The residue that stands out at this site is a phenylalanine on one of the target's strands, which the starting binder reaches from a strand, a loop and a helix at once. The target is an alanyl-tRNA synthetase class IIc N-terminal domain-containing protein from flowering plants (Mesangiospermae), possibly just one domain of it, and the binder is a 73-residue minibinder.

Target: MAPAAAPARAVGPTRLAYFDDMWALRSHATVLDVHQEESGRQAVVLDATIFHPQGGGQPADKGIISAGGARFHVEDVRTKDGVVYHYGRFEGSGEGCGHEFNQGEKVSLEVDEERRSLNSRLHSAGHLLDICTSNVGLSHLEPGKCYHFPDGAFVEYKGVIPPDQIQDKKNELEREANKLILEGAKVVKEVVLKYILHRLISSIIYA

Starting binder: QLHFGIYIYDPDNDDDDSVVIFIDLDSSKQARELLRSLAKESARQLAGLDVKSEAPLSAERRARFRRRFRARQ

In silico complex, binder last:
């Protein structure tokens, strides 16, 4: 029996270069696949990427992939089975130039710095709040899920605050968070990392 | 200012007793540099660990928060 035709996207796991240096926002990679979905949305698969996919409550990066005269606007980034898919559009539809990448082509990657900065800072702020709740007498609250999107970033806590204390605790939390942010001490960074690990361990254990 | 929410709920009674607290965080150059440093250090600490991303919130809780976030501005 002849094997089924190999899928055009038979690729191995994507190397996640953003873990190597999160603030290196320009890089190069090799195209493994380019295809168009039935919806008309186009996808590019690379051997390595600096584009952060949506995950951990953090939105996907946006940016540009380019080679020669072709430019691809990255509008969304998703992971499936260890492969990172860069969704978007090739620039200049209707201009009549060669606009797509060839398999094996070396491309340049550029991640939108302001978007990466905002999303990452919202993520960090959420973890800082775990310290702040402890410092203002709310350590009985259990940390929960996080949402680090600019349209409404928040962290979730399981527990109860007496209604007559809510305004005071808001003021204390805001003051404490801003104090820690402006002091910027190395000790604060070490304590924040302890709380980040706690949230990750809790997520793994109860997943 | 970096506008941030804290959603507090009792899972045994979350329909009517959930609380949303909004705080505004400093977004000066010093504040942005600290939060960027924490993001870089977090990524460095996680490099080489095979951990999953944090699970997303339920659609209902996300919608409740977004309504309150939009109402506050």
């Amino acid at each position: 029996m002849a094997p089924a035709a190999a899928p055009a996207r038979a690729v191995g796991p994507t190397r996640l270069a953003y873990f190597d240096d999160m603030w290196a926002l320009r890089s190069h990679a090799t195209v493994l696949d380019v295809h168009q979905e039935e919806s008309g949305r186009q996808a590019v698969v690379l051997d390595a990427t600096i584009f952060h996919p949506q995950g951990g409550g953090q939105p996907a990066d946006k940016g540009i992939i380019s080679a020669g005269g072709a430019r691809f606007h990255v509008e969304d980034v998703r992971t499936k089975d260890g492969v990172v898919y860069h969704y978007g559009r090739f620039e200049g539809s209707g201009e009549g130039c060669g606009h797509e990448f060839n398999q094996g082509e070396k491309v340049s990657l550029e991640v939108d710095e302001e978007r990466r900065s905002l999303n990452s800072r919202l993520h960090s702020a959420g973890h800082l709040l775990d310290i702040c709740t402890s410092n203002v007498g709310l350590s009985h609250l259990e940390p929960g899920k996080c949402y680090h999107f600019p349209d409404g970033a928040f962290v979730e806590y399981k527990g109860v605050i007496p209604p007559d204390q809510i305004q005071d605790k808001k003021n204390e939390l805001e003051r404490e968070a801003n104090k820690l942010i402006l002091e910027g001490a190395k000790v604060v960074k070490e304590v924040v990392l302890k709380y980040i690990l706690h949230r990750l361990i809790s997520s793994i254990i109860y997943a | 200012q970096l506008h941030f929410g804290i959603y507090i709920y009792d899972p045994d009674n979350d329909d009517d007793d959930s609380v949303v607290i909004f705080i505004d965080l400093d977004s000066s150059k010093q504040a942005r540099e600290l939060l960027r440093s924490l993001a870089k250090e977090s990524a460095r600490q996680l490099a080489g660990l095979d951990v999953k991303s944090e699970a997303p919130l339920s659609a209902e809780r996300r919608a409740r928060f977004r309504r309150r976030f939009r109402a506050r501005q």

Nobody has measured binding here; every structure and effect comes from a prediction model. Below, binder residues go by position or carry the label "binder", while bare names such as F154, that phenylalanine, belong to the target. The binder's first strand pairs with the target's backbone from A153 to G159, its second strand and first helix lie against target helices, and its second helix covers D151 to F154. The starting design is the first lead.

## Mutant 1: positions 39 and 41

My guess from the model is that A to L at position 39, with E to F at position 41, weakens binding. Both sit in the first helix. The leucine keeps alanine's contacts with M22, S120 and S124 and adds H123, while the phenylalanine trades L193 for V188 and V192. Binder R36 slips off R121, but the contacts offer no clear explanation.

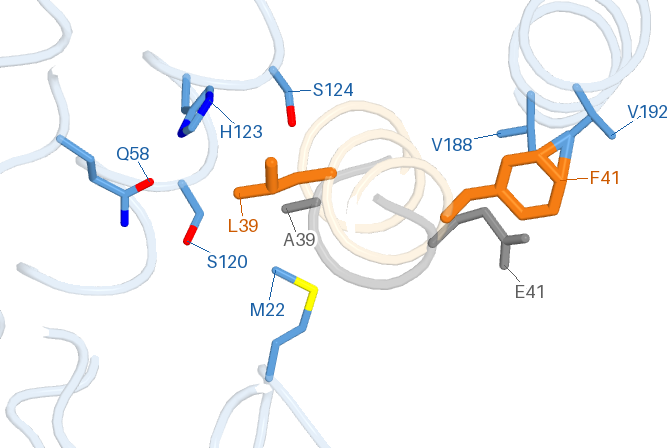
A to L at position 39 and E to F at position 41 near M22, H123, V188 and V192, with old side chains gray, new ones orange and target residues blue. Here and below, any dashes link polar atoms that lie close in one sampled model; the text follows the consensus of the predictions, so the two can differ.

## Mutant 2: positions 53 and 69

With S to L at position 53 and F to A at position 69, the binder may well be predicted to bind less avidly. The serine has no steady partner in the first helix's contact patch, and leucine only grazes S203 and A207. In the second helix, alanine gives up the ring's packing on D151 and G152, which seems the likelier cost.

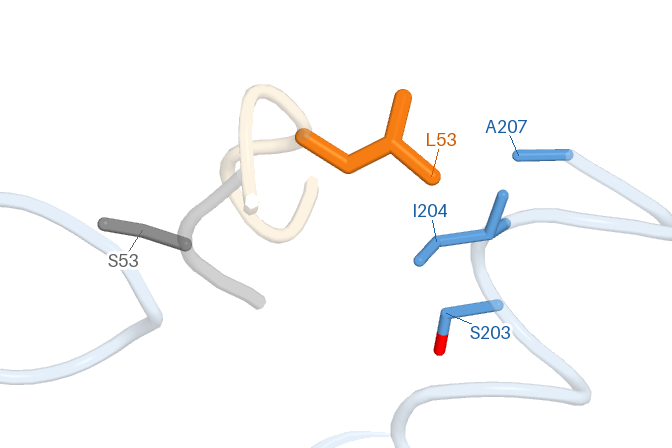
S to L at position 53 near S203, I204 and A207, with the old binder laid onto the new pose.

## Mutant 3: positions 23, 53 and 55

This variant takes I to V at position 23, S to R at position 53 and A to G at position 55. It is the stronger predicted binder and becomes the current lead. The second-strand valine keeps L129 and E174, and loop position 55 still only brushes K145. The arginine forms a salt bridge with D130 and hydrogen bonds to the G144 and K145 backbone, despite the like charge of nearby R199. It is the obvious candidate, though this mutant does not isolate it.

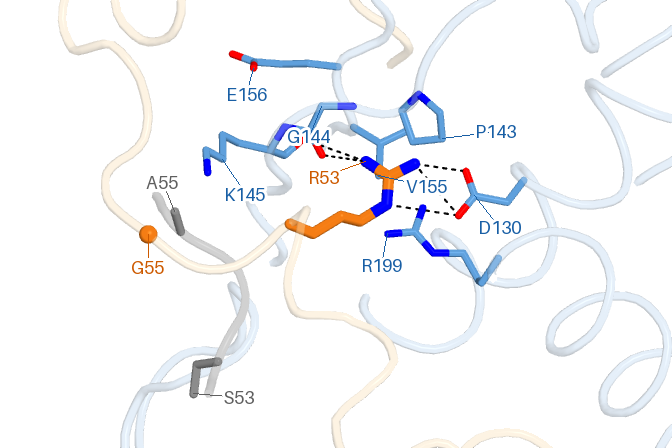
S to R at position 53 and A to G at position 55 near D130, G144, K145 and R199, with the old binder laid onto the new pose.

## Mutant 4: positions 39 and 65

Given A to D at position 39 and F to I at position 65, the variant is expected to fall short of the current lead. Aspartate hydrogen bonds to S120 and H123 but leaves M22, and burying its charge may be costly. In the second helix, isoleucine keeps F154 but cannot match the ring's reach across G152 and A153.

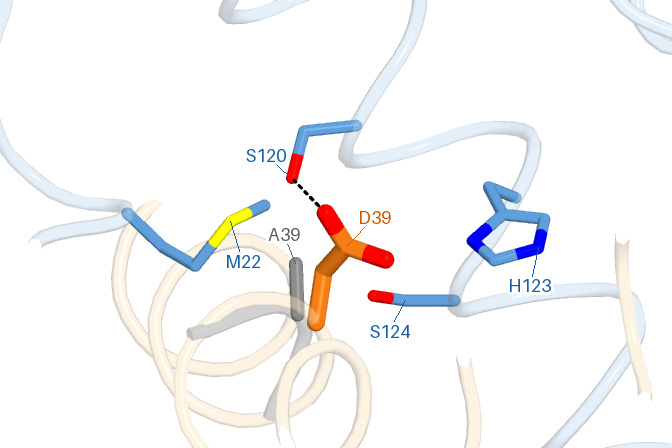
A to D at position 39 beside M22, S120, H123 and S124.

## Mutant 5: positions 36 and 38

This mutant has R to H at position 36 and L to V at position 38; predicted binding is diminished. Both are in the first helix. Histidine retains the S117 hydrogen bond and R121 packing but loses W23, whose flat ring suits a long arginine. Valine keeps S124 and V191 and adds V188. Further along, binder L49 and D50 release I196 and H123, so the helix may sit less well.

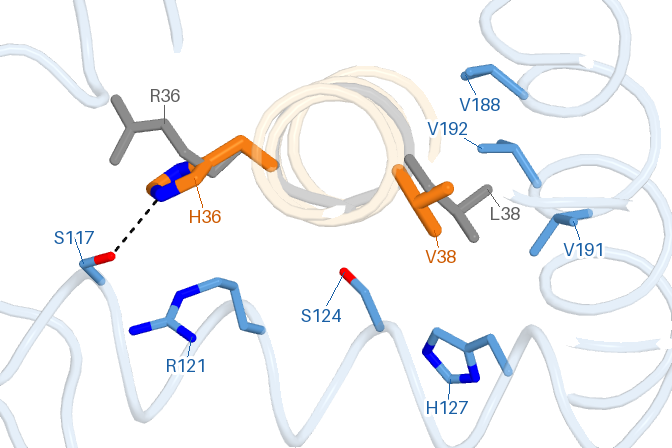
R to H at position 36 and L to V at position 38 near S117, R121, S124, V188 and V191.

## Mutant 6: positions 32 and 54

Should R to Y at position 32 and E to Y at position 54 be adopted, the target is predicted to be held far more weakly. In the lead, these first-helix residues lie against R121 and G56 respectively, and the glutamate also hydrogen bonds to G56 and K145. The model cannot place the mutant with confidence, so its contacts are unknown. Crowding near G56 is only a possibility.

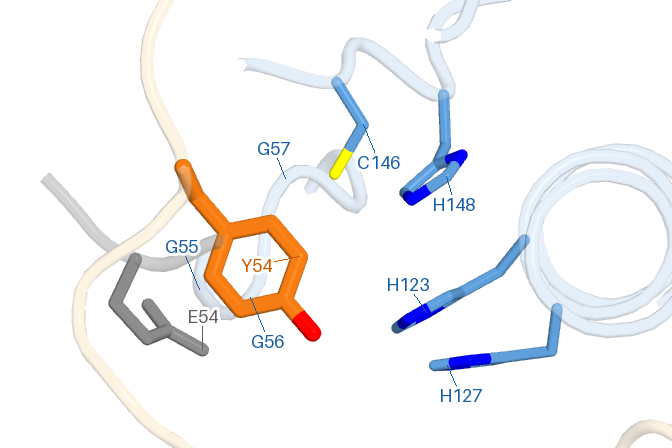
E to Y at position 54 near G56, H123, H127 and C146, in an uncertain pose.

## Mutant 7: positions 21 and 32

My reading of the prediction is that I to M at position 21, with R to L at position 32, weakens binding. On the second strand, methionine adds I166 to the existing K170 contact, and leucine rests on R121 as arginine does. Neither looks harmful locally, although binder R36, L49 and R53 each lose some packing.

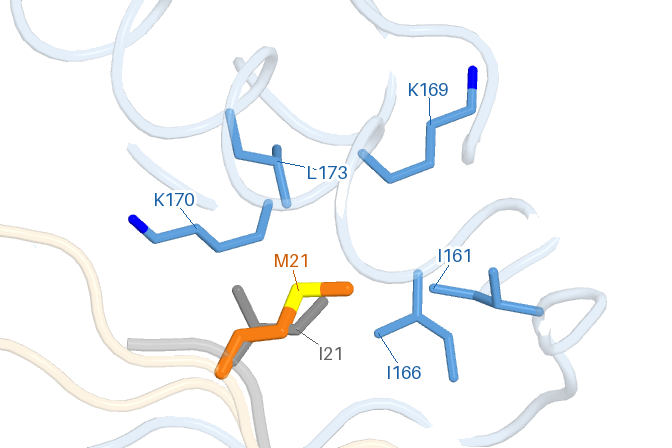
I to M at position 21 among I161, I166, K170 and L173.

## Mutant 8: positions 37 and 52

With S to Q at position 37 and K to E at position 52, the binder may well bind more avidly, the model suggests, and both are carried forward. Glutamine, like serine, only skims the surface around V188. Later in the same helix, the lysine's backbone hydrogen bond to K145 gives way to a glutamate salt bridge with R199. Charge pairing could help, but so could the new packing of binder I6 and I21 on L173.

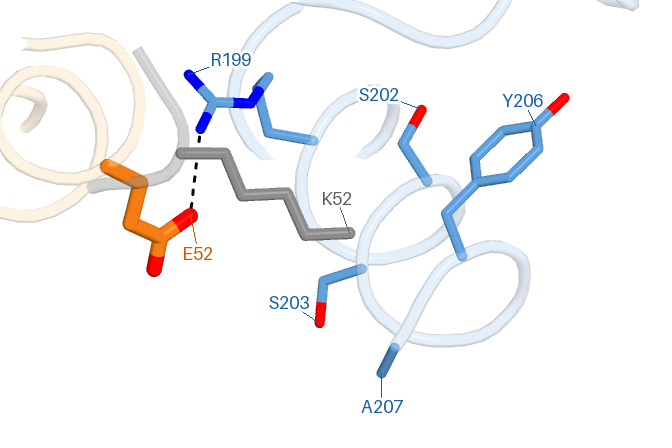
K to E at position 52 near R199, S203 and Y206.

## Mutant 9: position 4

The variant with F to Y at position 4 is built from the current lead. It is computed to be the stronger binder and takes over. This first-strand ring remains enclosed by L122, A125, G126, L129 and A153 to V155, while simple packing on H148 becomes a hydrogen bond. As the only substitution it earns the credit, probably because the hydroxyl finds a polar partner without sacrificing the hydrophobic fit.

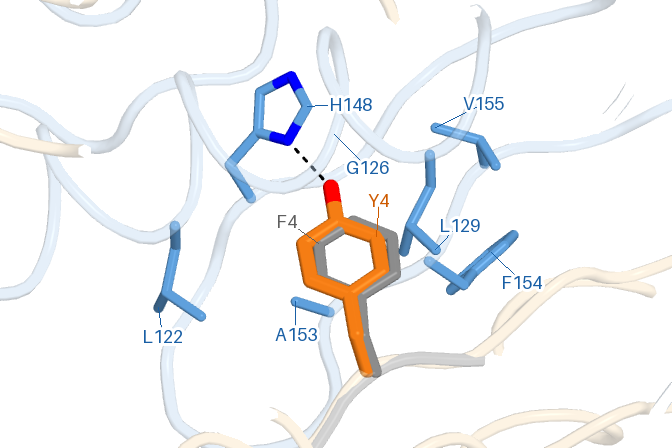
F to Y at position 4 among L122, L129, H148, F154 and V155.

## Mutant 10: positions 31 and 57

Given A to L at position 31 and L to P at position 57, expect the variant to trail the current lead. Position 31, in the first helix, touches I181 either way. The loop proline spreads from K145 onto C146, Y147, F154 and E156. However, binder D24 and D26 lose their backbone hydrogen bonds to E174 and N178, perhaps because the larger leucine displaces that segment.

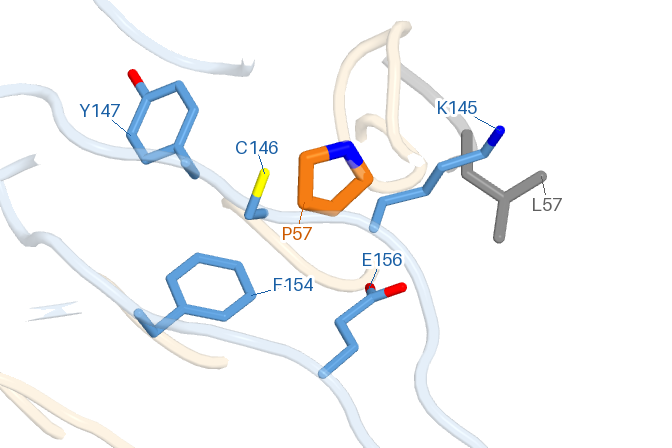
L to P at position 57 beside K145, Y147, F154 and E156.

## Mutant 11: positions 21 and 31

This mutant carries I to W at position 21 and A to K at position 31; modelled binding is diminished. Tryptophan keeps K170 and L173 and adds L138, I161, I166 and K169, while lysine moves from I181 to L182. Meanwhile, binder I6, Y7 and I8 lose V155, F154 and I161. The bulky ring may gain its contacts at the first strand's expense.

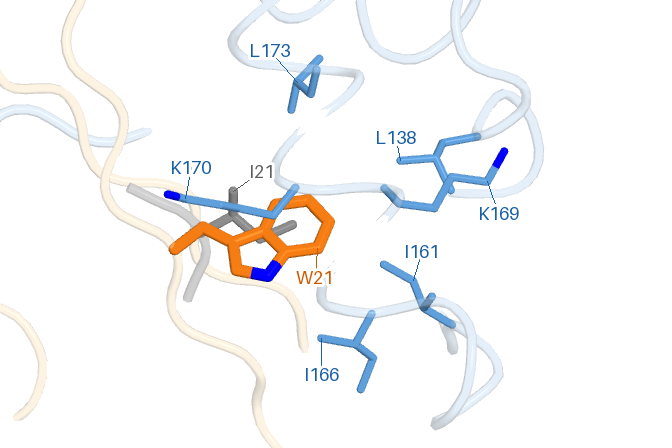
I to W at position 21 among L138, I161, I166, K170 and L173.

## Mutant 12: positions 23 and 50

Should V to E at position 23 and D to Y at position 50 be adopted, the predicted grip on the target loosens. Valine packs on L129 and E174, an unwelcoming pair for a negative charge, and the first-helix aspartate hydrogen bonds to H123 and H127. Neither replacement finds a lasting partner, so either loss could matter.

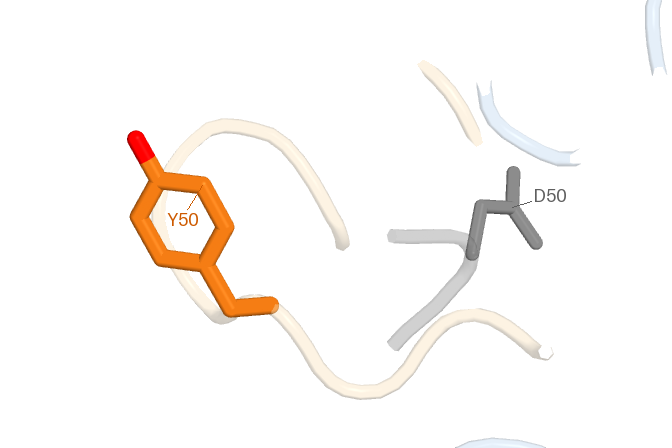
D to Y at position 50, with the old binder laid onto the new pose and no target residue near enough to draw.

## Mutant 13: positions 4 and 38

My guess, going by the model, is that Y to F at position 4, with L to R at position 38, weakens binding greatly. The reversion removes the H148 hydrogen bond, undoing mutant 9. Arginine abandons leucine's packing on S124 and V191 for V188 and the G184 backbone. Placing a charge on this largely nonpolar patch plausibly adds to the damage.

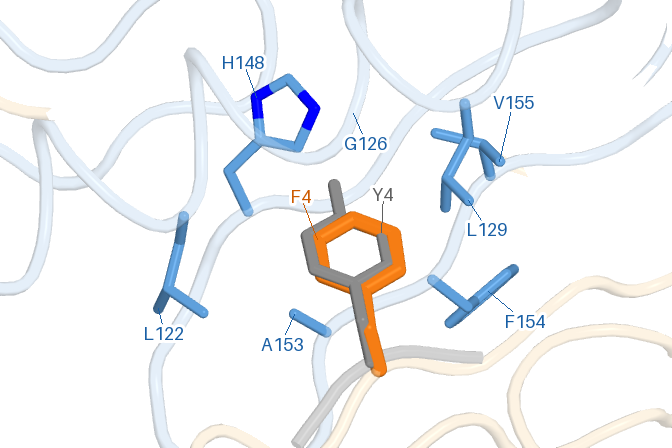
Y to F at position 4 among L122, L129, H148 and F154.

## Mutant 14: positions 34 and 54

With L to I at position 34 and E to G at position 54, the binder is predicted to bind more avidly, making this the current lead. Isoleucine packs on I181 and G184 just as leucine does. Glycine surrenders the hydrogen bond to G56 and hardly meets the target. The contacts explain little, though removing a side chain may let the helix settle: binder L38 gains V188, and binder L25 gains A125.

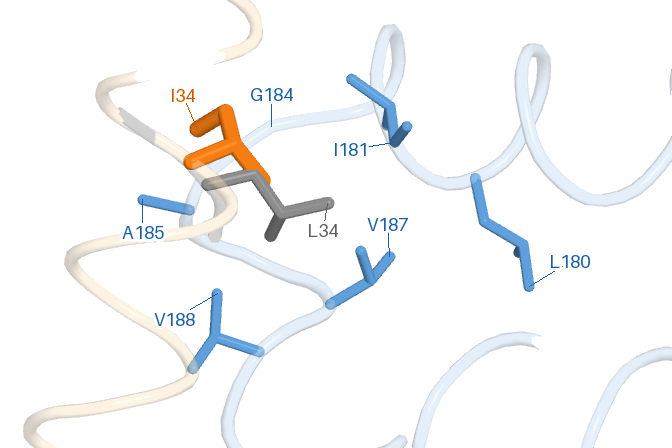
L to I at position 34 beside I181, G184, A185 and V188.

## Mutant 15: position 53

The variant with R to V at position 53 comes out as the weaker predicted binder. Valine keeps the backbone hydrogen bond with C146 but loses the D130 salt bridge, the G144 hydrogen bond and the packing on R199. This isolates the arginine, whose length and charge seem worth more than any repulsion from R199.

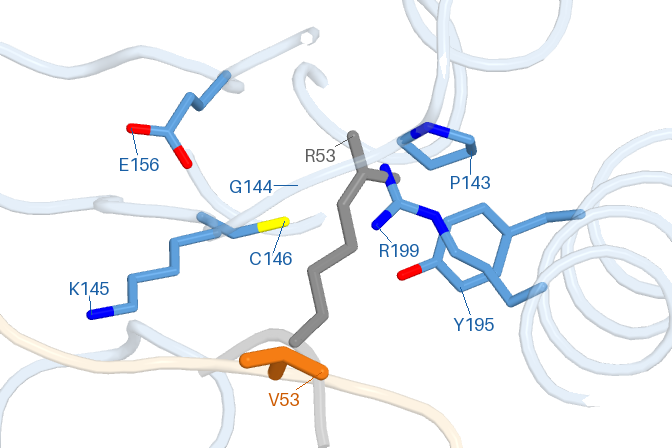
R to V at position 53 near G144, K145, C146 and R199.

## Mutant 16: positions 35 and 65

Given L to F at position 35 and F to I at position 65, the variant is expected to fall far short of the current lead. The first-helix phenylalanine adds A125 and L128 to R121, S124 and I181, but binder L25 loses A125 and binder I34 loses I181, suggesting crowding. Isoleucine again uncovers G152 and A153, as in mutant 4. Their shares of the drop cannot be separated.

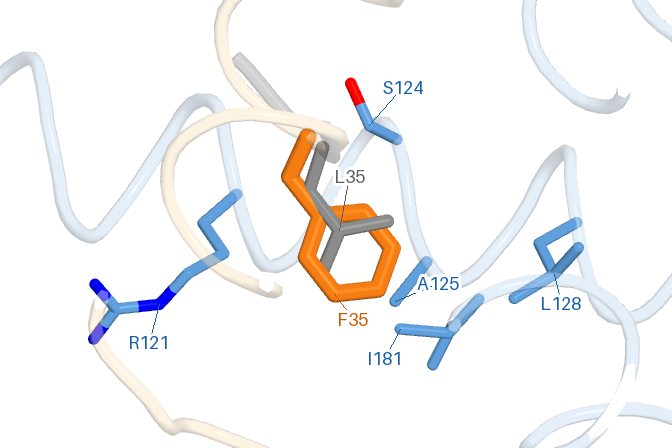
L to F at position 35 among R121, S124, A125, L128 and I181.

## Mutant 17: positions 52 and 57

This mutant has E to K at position 52 and L to F at position 57; predicted binding is roughly preserved, and the lead stays. Lysine loses the R199 salt bridge but keeps the backbone bond to K145. The loop phenylalanine retains K145 and Y147 and exchanges F154 for F149. Either the salt bridge matters little or new backbone bonds from binder G55 and S58 compensate.

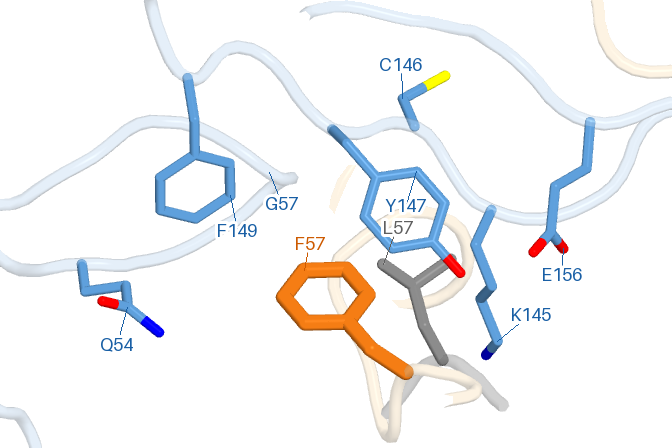
L to F at position 57 near K145, C146, Y147 and F149.

## What the predictions favor

The best design overall is mutant 14, with a confidently modelled interface and far stronger predicted binding than the start. It carries binder Y4, V23, I34, Q37, E52, R53, G54 and G55.

Final binder: QLHYGIYIYDPDNDDDDSVVIFVDLDSSKQAREILRQLAKESARQLAGLDVERGGPLSAERRARFRRRFRARQ

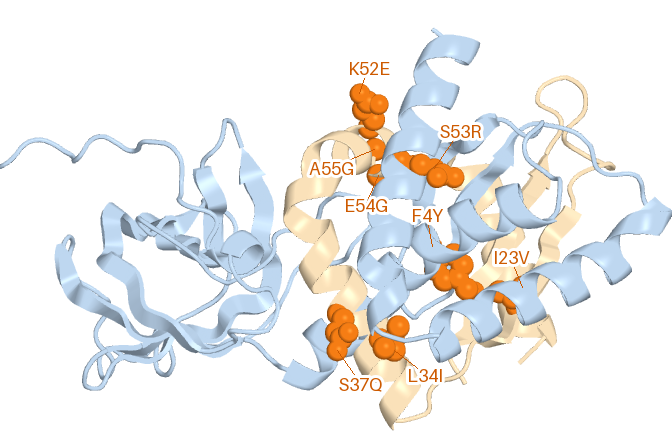
The whole final complex, with the target pale blue, the binder pale orange and side chains that differ from the start as orange spheres.

The predictions favor a binder whose positions 5, 7 and 9 pair with the target's backbone from A153 to G159. The best-supported side chains are tyrosine at position 4, filling the hydrophobic pocket and bonding to H148, and arginine at position 53, reaching D130.

The remaining preferences come from combined substitutions and are less certain. They point to moderate aliphatic residues at positions 21, 23, 34, 35 and 38, alanine at 31 and 39, and glycine at 54. They also favor arginine at 36 against W23, aspartate at 50 for H123 and H127, and phenylalanines at 65 and 69 over D151 to F154. Glutamate at 52 suits R199 but may be dispensable.

The models disfavor charges at positions 23, 38 and 39, large rings at 21, 35, 50 and 54, and smaller replacements for the second helix's phenylalanines. Above all, be wary of extra bulk that gains local contacts while its neighbors lose theirs.